User: How does an antibody grip a site that combines a helix bearing positive and hydrophobic side chains, a neighbouring strand, and a glycine-rich loop offering plenty of backbone? The target is a DRBM domain-containing protein from Amniota, and the binder is an Fv.

Target: MVAASPGKTPISLLQEYGTRLGRTPGYDLLKAEGQAHQPNFTFRVTLGDISCTGQGPSKKAAKHKAAEVALRLLRGGGAMLEPLEQRWGLGGH

Starting design: VH: QITLKESGPTLVKPTQTLTLTCTFSGFSLSTRNNAVSWIRQPPGKALEWLASIAYKDRTRNNPSLKSRLTVTKDTSKNQVVLTMTNMDPVDTATYYCARPQVYGGGTAGFGIWGQGTLVTVSS VL: DIQMTQSPSSLSTSVGDRVTITCRASQDIRYNLAWYQQKPGKAPKLLIYAADVLESGVASRFSGSGSGTDFTFTISSLQPEDVATYFCQQTRSLPLTFGQGTKLEIK

The two are predicted to dock like this:
Amino acid sequence: MVAASPGKTPISLLQEYGTRLGRTPGYDLLKAEGQAHQPNFTFRVTLGDISCTGQGPSKKAAKHKAAEVALRLLRGGGAMLEPLEQRWGLGGH
Amino acid sequence: QITLKESGPTLVKPTQTLTLTCTFSGFSLSTRNNAVSWIRQPPGKALEWLASIAYKDRTRNNPSLKSRLTVTKDTSKNQVVLTMTNMDPVDTATYYCARPQVYGGGTAGFGIWGQGTLVTVSS
Amino acid sequence: DIQMTQSPSSLSTSVGDRVTITCRASQDIRYNLAWYQQKPGKAPKLLIYAADVLESGVASRFSGSGSGTDFTFTISSLQPEDVATYFCQQTRSLPLTFGQGTKLEIK
């Protein structure tokens, strides 16, 4: 089951940002659960200090969600509480 | 395990200066991606963010209270101190210190809170 | 400053019912929204961050959705222990601001 859109995916975008920062995102399958006709996968993505998870009905969907969450945290431009000494400026830093 | 706890007076007279201490464990303000924030909640009212202090003494204060607030830290004691001048009965609230989740310098919310301390400002 | 407006201000419903609470930001905050639960006399508990990401250890009946200015918090099947006040918070810009809250009770 492929839910890809015609544009860049969160996985490819996160890879691009990781490459600019000299780091590569890592993905780990944490859980595979649910019934065979309704599986639920949980993946973790790590990139430097970021570690977040995503769930989906396929491994690809779960990885996609995990990468999307990571991009929201890095690119989303949450209110800045500390100096920008890290090169995680997905939101225009 | 990460914990935070507020301490200080529970009763303050109008015009006095309030000093509250947040003692925390399980993380350090000498390393990146760590901060402590002060948030208050008047009885029955919404939460109000007051200030944050982060790695390298970067401080951010709520502009509505900026001239009244000072936040400092002692990283060797794992303490953050809030000082708030010219207290008024409208400042009666439960005061919390909390640890924000920080990613790339930005916050995604407050995952760990102290228990809070009620400060009453009354004549 | 970004204003956060919640609806409804209070809600009374039955165990097992689906609960929906909304939060509107006065300007675009992308996905920078958190949801909290607060019981009387207790500190807030973070349930959801980044609009729809469940905090570790939080029950799966809680969920969030939305982006931009309009956000929804849902409890799929209300449990007795869910009686509390729920509120949203924008994390887009300083000063950080919170919704006024929704008091949830059981009939």

Reply: It has to match charge, shape and hydrogen bonding together. Every structure and binding verdict here comes from computation, with no experimental measurement behind it. H: and L: mark the binder's heavy and light chains, target residues have no prefix, and numbering runs sequentially along each chain.

User: H:A54 rests against E82, and L:V53 against V69. Is the H:A54F plus L:V53A candidate predicted to bind more strongly?

Reply: Yes, it is, and it becomes the working design. H:F54 lies against M80 and L:A53 still meets V69, although H:T107 leaves L81 and L:Y49 leaves L73. New hydrophobic packing or less crowding at the helix could be responsible, but neither mutation is isolated.

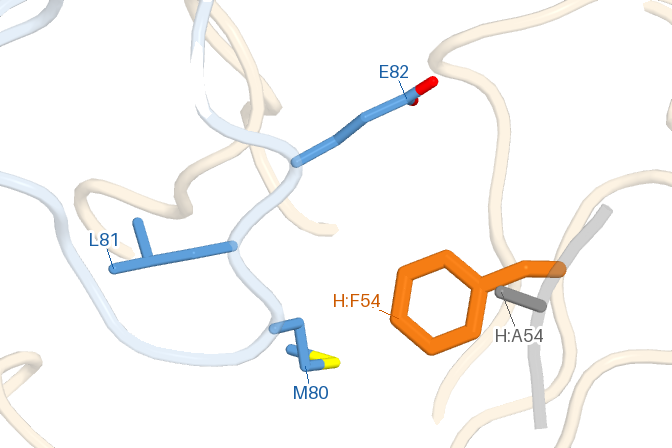
H:A54F beside M80, L81 and E82, with the old side chain gray, the new one orange and target residues blue. These views use one predicted model apiece and draw its polar contacts as dashes; some don't hold up in repeat predictions, and the text doesn't count them.

User: L:Y31 lies against R72. Would you expect L:Y31F to destabilise the complex?

Reply: No, predicted stability stays about the same, so tyrosine remains. Phenylalanine also meets R72, suggesting that the hydroxyl adds little.

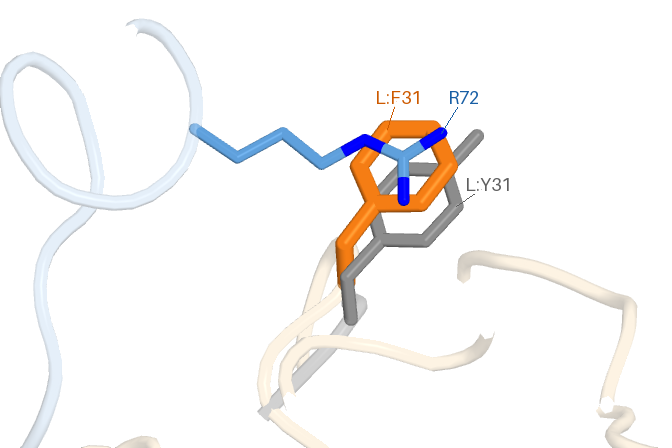
L:Y31F beside R72.

User: H:Y103 contacts I50 and L73. Is complex formation favoured or disfavoured by H:Y103F?

Reply: Neither, in the model, and the working design stands. Phenylalanine covers the same hydrophobic pair, so the ring probably does most of the work.

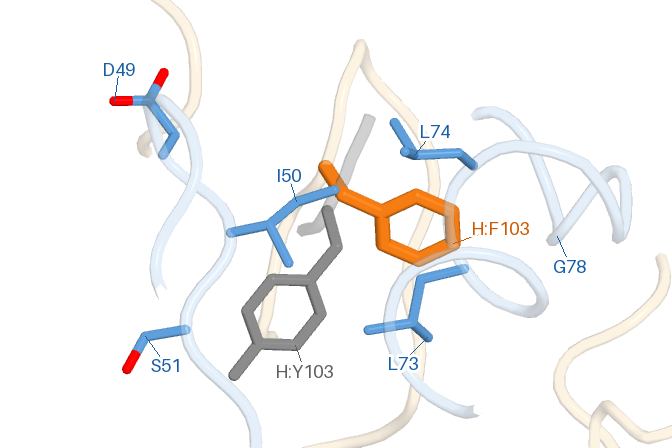
H:Y103F among D49, I50, S51 and L73.

User: L:Y49, in the framework, touches C52 and hydrogen-bonds to the T53 backbone. Is L:Y49I, with H:Y103N at the I50 and L73 patch, an improvement?

Reply: No, it is a predicted step backward. The binder shifts, making some new contacts elsewhere. H:N103 keeps both neighbours and bonds to the S51 backbone, while L:I49 only grazes V69. Losing aromatic surface at either position may outweigh the gains.

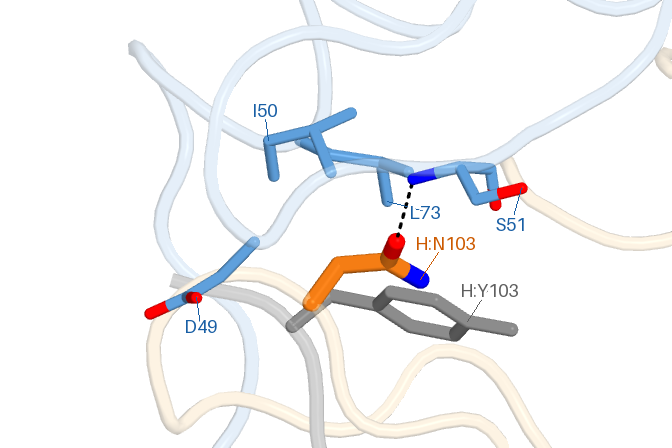
H:Y103N with D49, I50, S51 and L73.

User: H:G106 only brushes the loop from G78 to L81. What is your best estimate of how H:G106S affects binding?

Reply: It strengthens binding, by this computed estimate, and joins the working design. Serine nestles against G78 and hydrogen-bonds to its backbone, while H:T107 regains L81. A small side chain plausibly fills a gap and steadies the binder's loop.

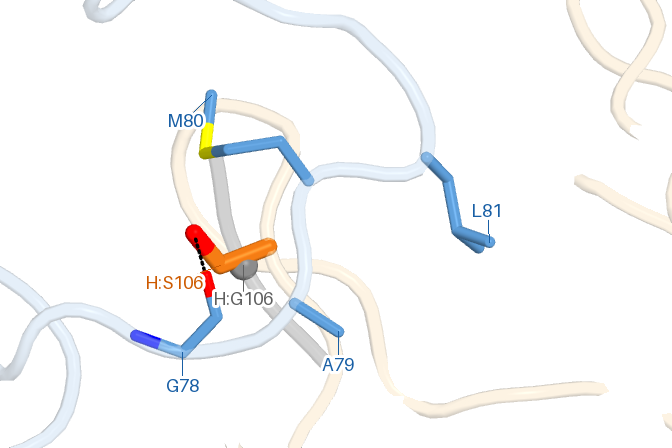
H:G106S alongside G78, A79, M80 and L81.

User: H:K56 has no lasting contact with the target. Is H:K56T harmful or helpful?

Reply: Neither, according to the prediction, so lysine stays. Threonine hydrogen-bonds to E82, but that bond may merely replace one with water.

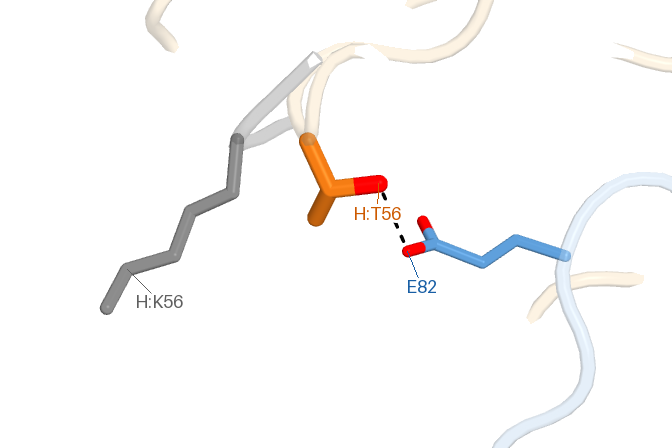
H:K56T near E82.

User: H:S106 bonds to the G78 backbone, L:Y31 meets R72, and L:A53 meets V69. Is a candidate with H:S106P, L:Y31W and L:A53S predicted to bind more strongly?

Reply: No, its predicted binding is far weaker. Proline contacts M80 instead of G78, tryptophan spans R72 and L73, and L:S53 adds a bond to the T53 backbone. H:R60 loses P83. Proline may distort the loop, though either light-chain mutation could share the blame.

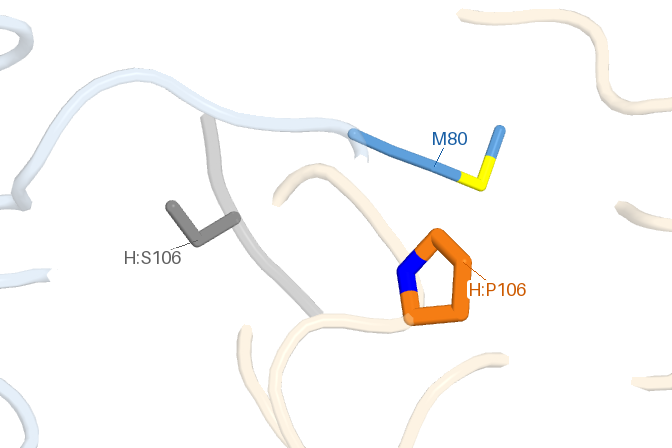
H:S106P near M80, with the old binder laid onto the new pose.

User: H:Y103 now touches D49, I50 and L73. Would you expect H:Y103I to destabilise the complex?

Reply: Yes, the modelled complex is less stable. Isoleucine keeps I50 and L73 but loses D49. L:L54 gains Q55, while H:G105 loses its backbone bond with E82 and L:Y49 leaves C52. Since phenylalanine is tolerated, a flat ring seems to matter beyond simple hydrophobicity.

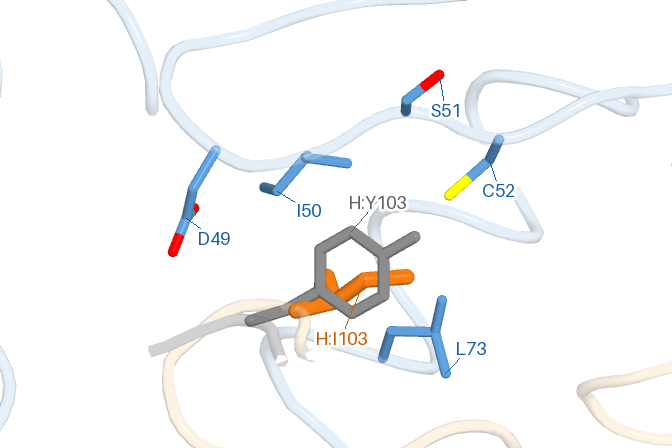
H:Y103I among D49, I50, C52 and L73.

User: H:V102 grazes D49, and L:Y31 rests on R72. Do H:V102I and L:Y31I together favour or disfavour complex formation?

Reply: They disfavour it, in the prediction. H:I102 reaches L81, L:I31 touches R72 and G76, and L:Y49 gains V69. These added contacts do not explain the decline. Perhaps a ring suits arginine's flat charged group better, but L:Y31I is not tested alone.

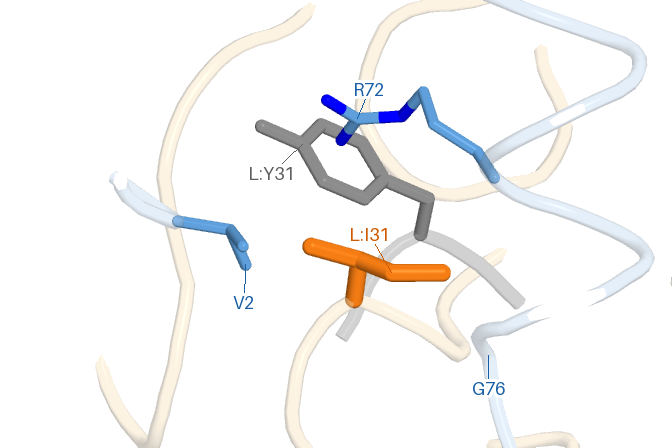
L:Y31I with V2, R72 and G76.

User: L:A53 sits against V69. Is L:A53W an improvement over the working design?

Reply: No, it is predicted to be a large step backward. The model cannot place this candidate reliably, so its contacts are uncertain. Tryptophan may simply be too bulky beside the helix.

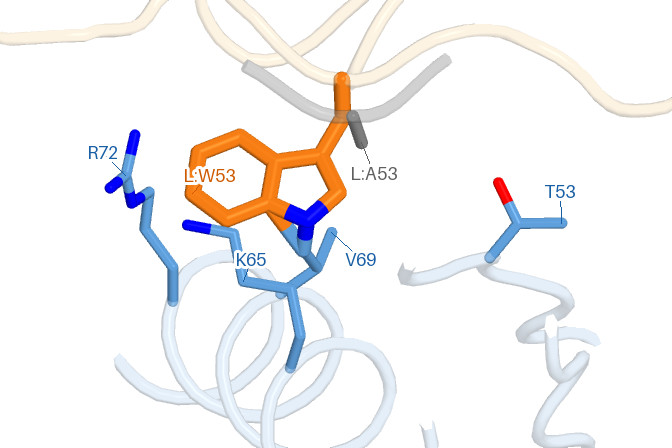
L:A53W with T53, K65, V69 and R72.

User: L:N32 bonds to the G76 backbone. L:R92 lies against G77, bonds to its backbone and pairs main chains with A79. Would L:N32E with L:R92M strengthen, weaken or preserve binding?

Reply: Weaken it greatly, by the computed estimate. L:E32 touches G78 and L:M92 keeps the A79 pairing, but their bonds to G76 and G77 vanish, and H:R60 leaves L81. Neither new side chain normally donates hydrogen bonds to backbone carbonyls, which may explain their joint cost.

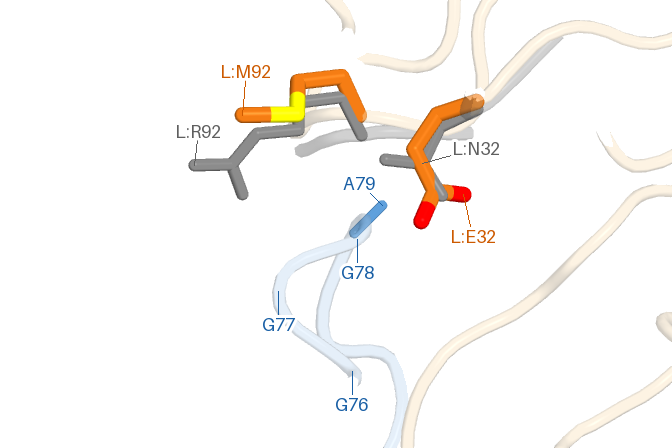
L:R92M and L:N32E beside G76, G77, G78 and A79.

User: H:R58 lies along E82 and P83, salt-bridging E82. H:Y103 touches D49, I50 and L73, and L:S93 skims A79. Is combining H:R58V, H:Y103F and L:S93V harmful or helpful?

Reply: Harmful, the model suggests. H:V58 keeps only P83, H:F103 keeps I50 and L73, and L:V93 still skims A79. L:R30 gains G76 and L:L54 gains Q55. As H:Y103F alone is neutral, suspicion falls on the others, particularly the reduced loop coverage by H:V58.

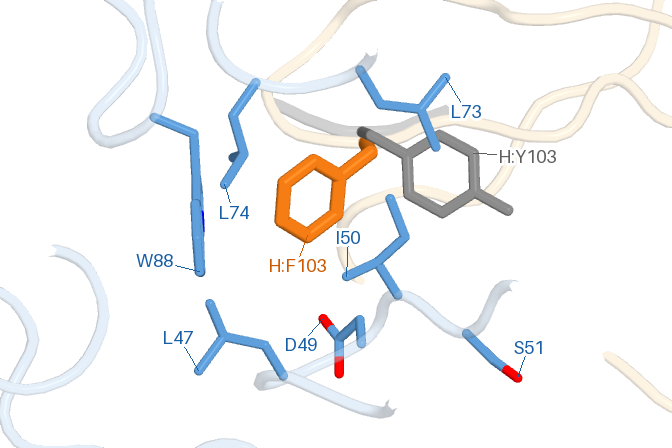
H:Y103F amid D49, I50, L73 and W88.

User: L:Y49 contacts C52 and bonds to the T53 backbone. Is the L:Y49T candidate predicted to bind more strongly?

Reply: No, it is expected to bind far more weakly. Threonine makes no persistent contact, probably because it cannot reach the strand. That fits isoleucine's poor reach here earlier.

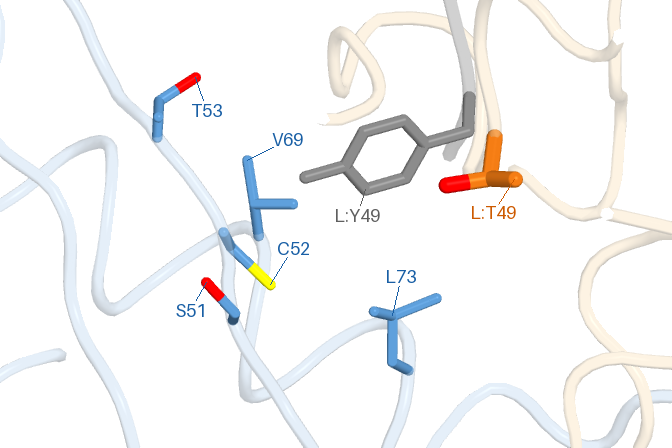
L:Y49T with C52, T53, V69 and L73.

User: H:Y103 covers D49, I50 and L73, L:R92 holds G77 and A79, and L:L94 touches A79. Would H:Y103I, L:R92K and L:L94K destabilise the complex?

Reply: Yes, predicted stability falls. H:I103 contacts I50, C52 and L73, L:K92 keeps the hydrogen bonds, and L:K94 bonds to the M80 backbone. Despite gains elsewhere, H:F54 loses E82, and H:R60 and H:P100 lose L81. H:Y103I is unfavourable alone, so the lysines' effect is unclear.

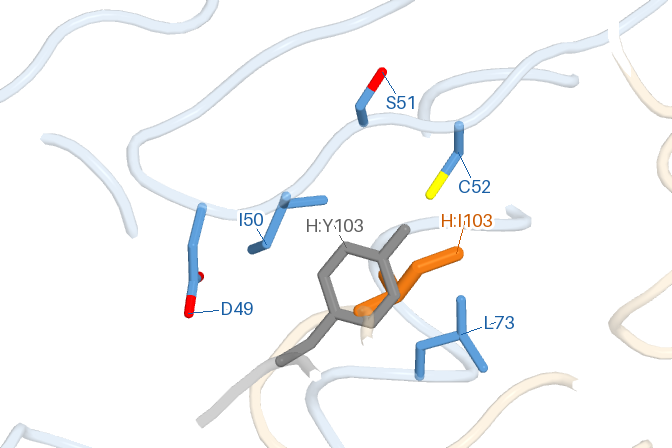
H:Y103I beside I50, S51, C52 and L73.

User: L:D52 forms salt bridges with K65 and R72. Is complex formation favoured or disfavoured by L:D52Y?

Reply: Strongly disfavoured, in the model. Tyrosine lies across K65, V69 and R72 and bonds to E68, while L:Y49 trades its T53 bond for contact with L73. The extra packing apparently cannot replace the charge pairing.

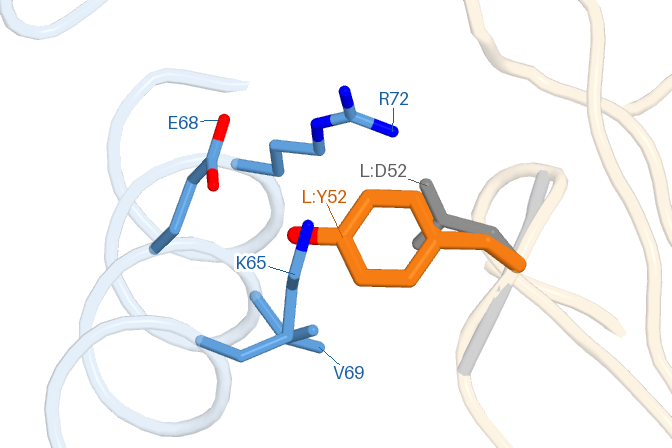
L:D52Y among K65, E68, V69 and R72.

User: H:F54 now touches E82, H:R58 salt-bridges E82 and meets P83, and H:S106 bonds to G78. Is the candidate with H:F54S, H:R58Y and H:S106A an improvement?

Reply: Yes, a predicted improvement, and all three are kept. H:S54 bonds to the L81 backbone, H:Y58 spreads over L81, E82 and P83, and H:A106 still touches G78. H:N33 gains a backbone bond to E82 and H:Y55 meets Q86, while H:R60 loses L81 and P83. Shrinking one side chain may make room for the nearby new ring, but no mutation can be credited alone.

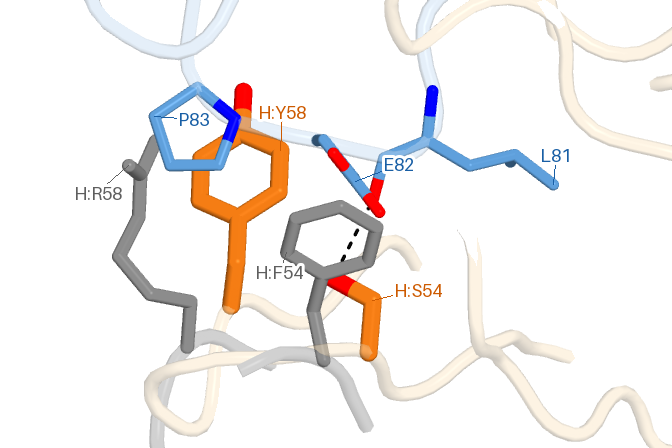
H:R58Y and H:F54S beside L81, E82 and P83.

User: Which design is best overall?

Reply: That one, carrying H:A54S, H:R58Y, H:G106A and L:V53A relative to the start. Its predicted binding is far better than the starting design's, with moderate confidence in the modelled interface.

Final design: VH: QITLKESGPTLVKPTQTLTLTCTFSGFSLSTRNNAVSWIRQPPGKALEWLASISYKDYTRNNPSLKSRLTVTKDTSKNQVVLTMTNMDPVDTATYYCARPQVYGGATAGFGIWGQGTLVTVSS VL: DIQMTQSPSSLSTSVGDRVTITCRASQDIRYNLAWYQQKPGKAPKLLIYAADALESGVASRFSGSGSGTDFTFTISSLQPEDVATYFCQQTRSLPLTFGQGTKLEIK

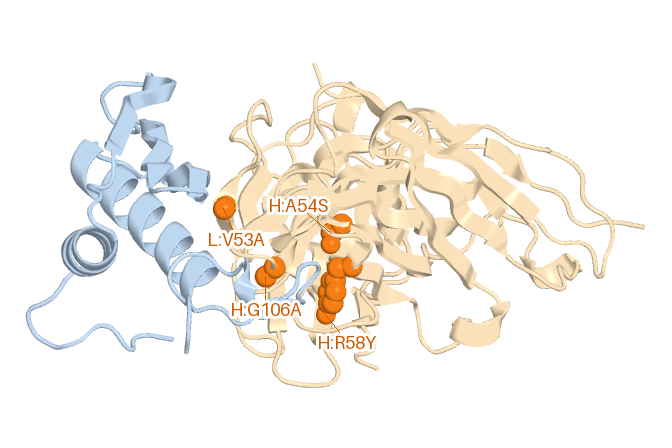
The whole final complex, with the target pale blue, the binder pale orange and side chains that differ from the start as orange spheres.

User: What does this target want from a binder?

Reply: Along the helix and strand, the predictions favour a negative charge at L:D52 facing K65 and R72, tyrosine's reach at L:Y49, and a small residue at L:A53 against V69. They favour an aromatic ring at H:Y103 over I50 and L73, and probably at L:Y31 against R72. Phenylalanine serves about equally well at either.

Along the target's loop, they favour hydrogen-bond donors at L:N32 and L:R92, with main-chain pairing through H:G105, H:T107, L:T91 and L:R92. Serine helps at H:106, while alanine there, H:S54 and H:Y58 are supported only as a set.

They argue against bulk beside V69, trading the aromatic rings for shorter side chains, and giving up the helix salt bridges or the loop's donors. Extra contacts alone are a poor guide, since several candidates gain them and are still predicted to bind more weakly.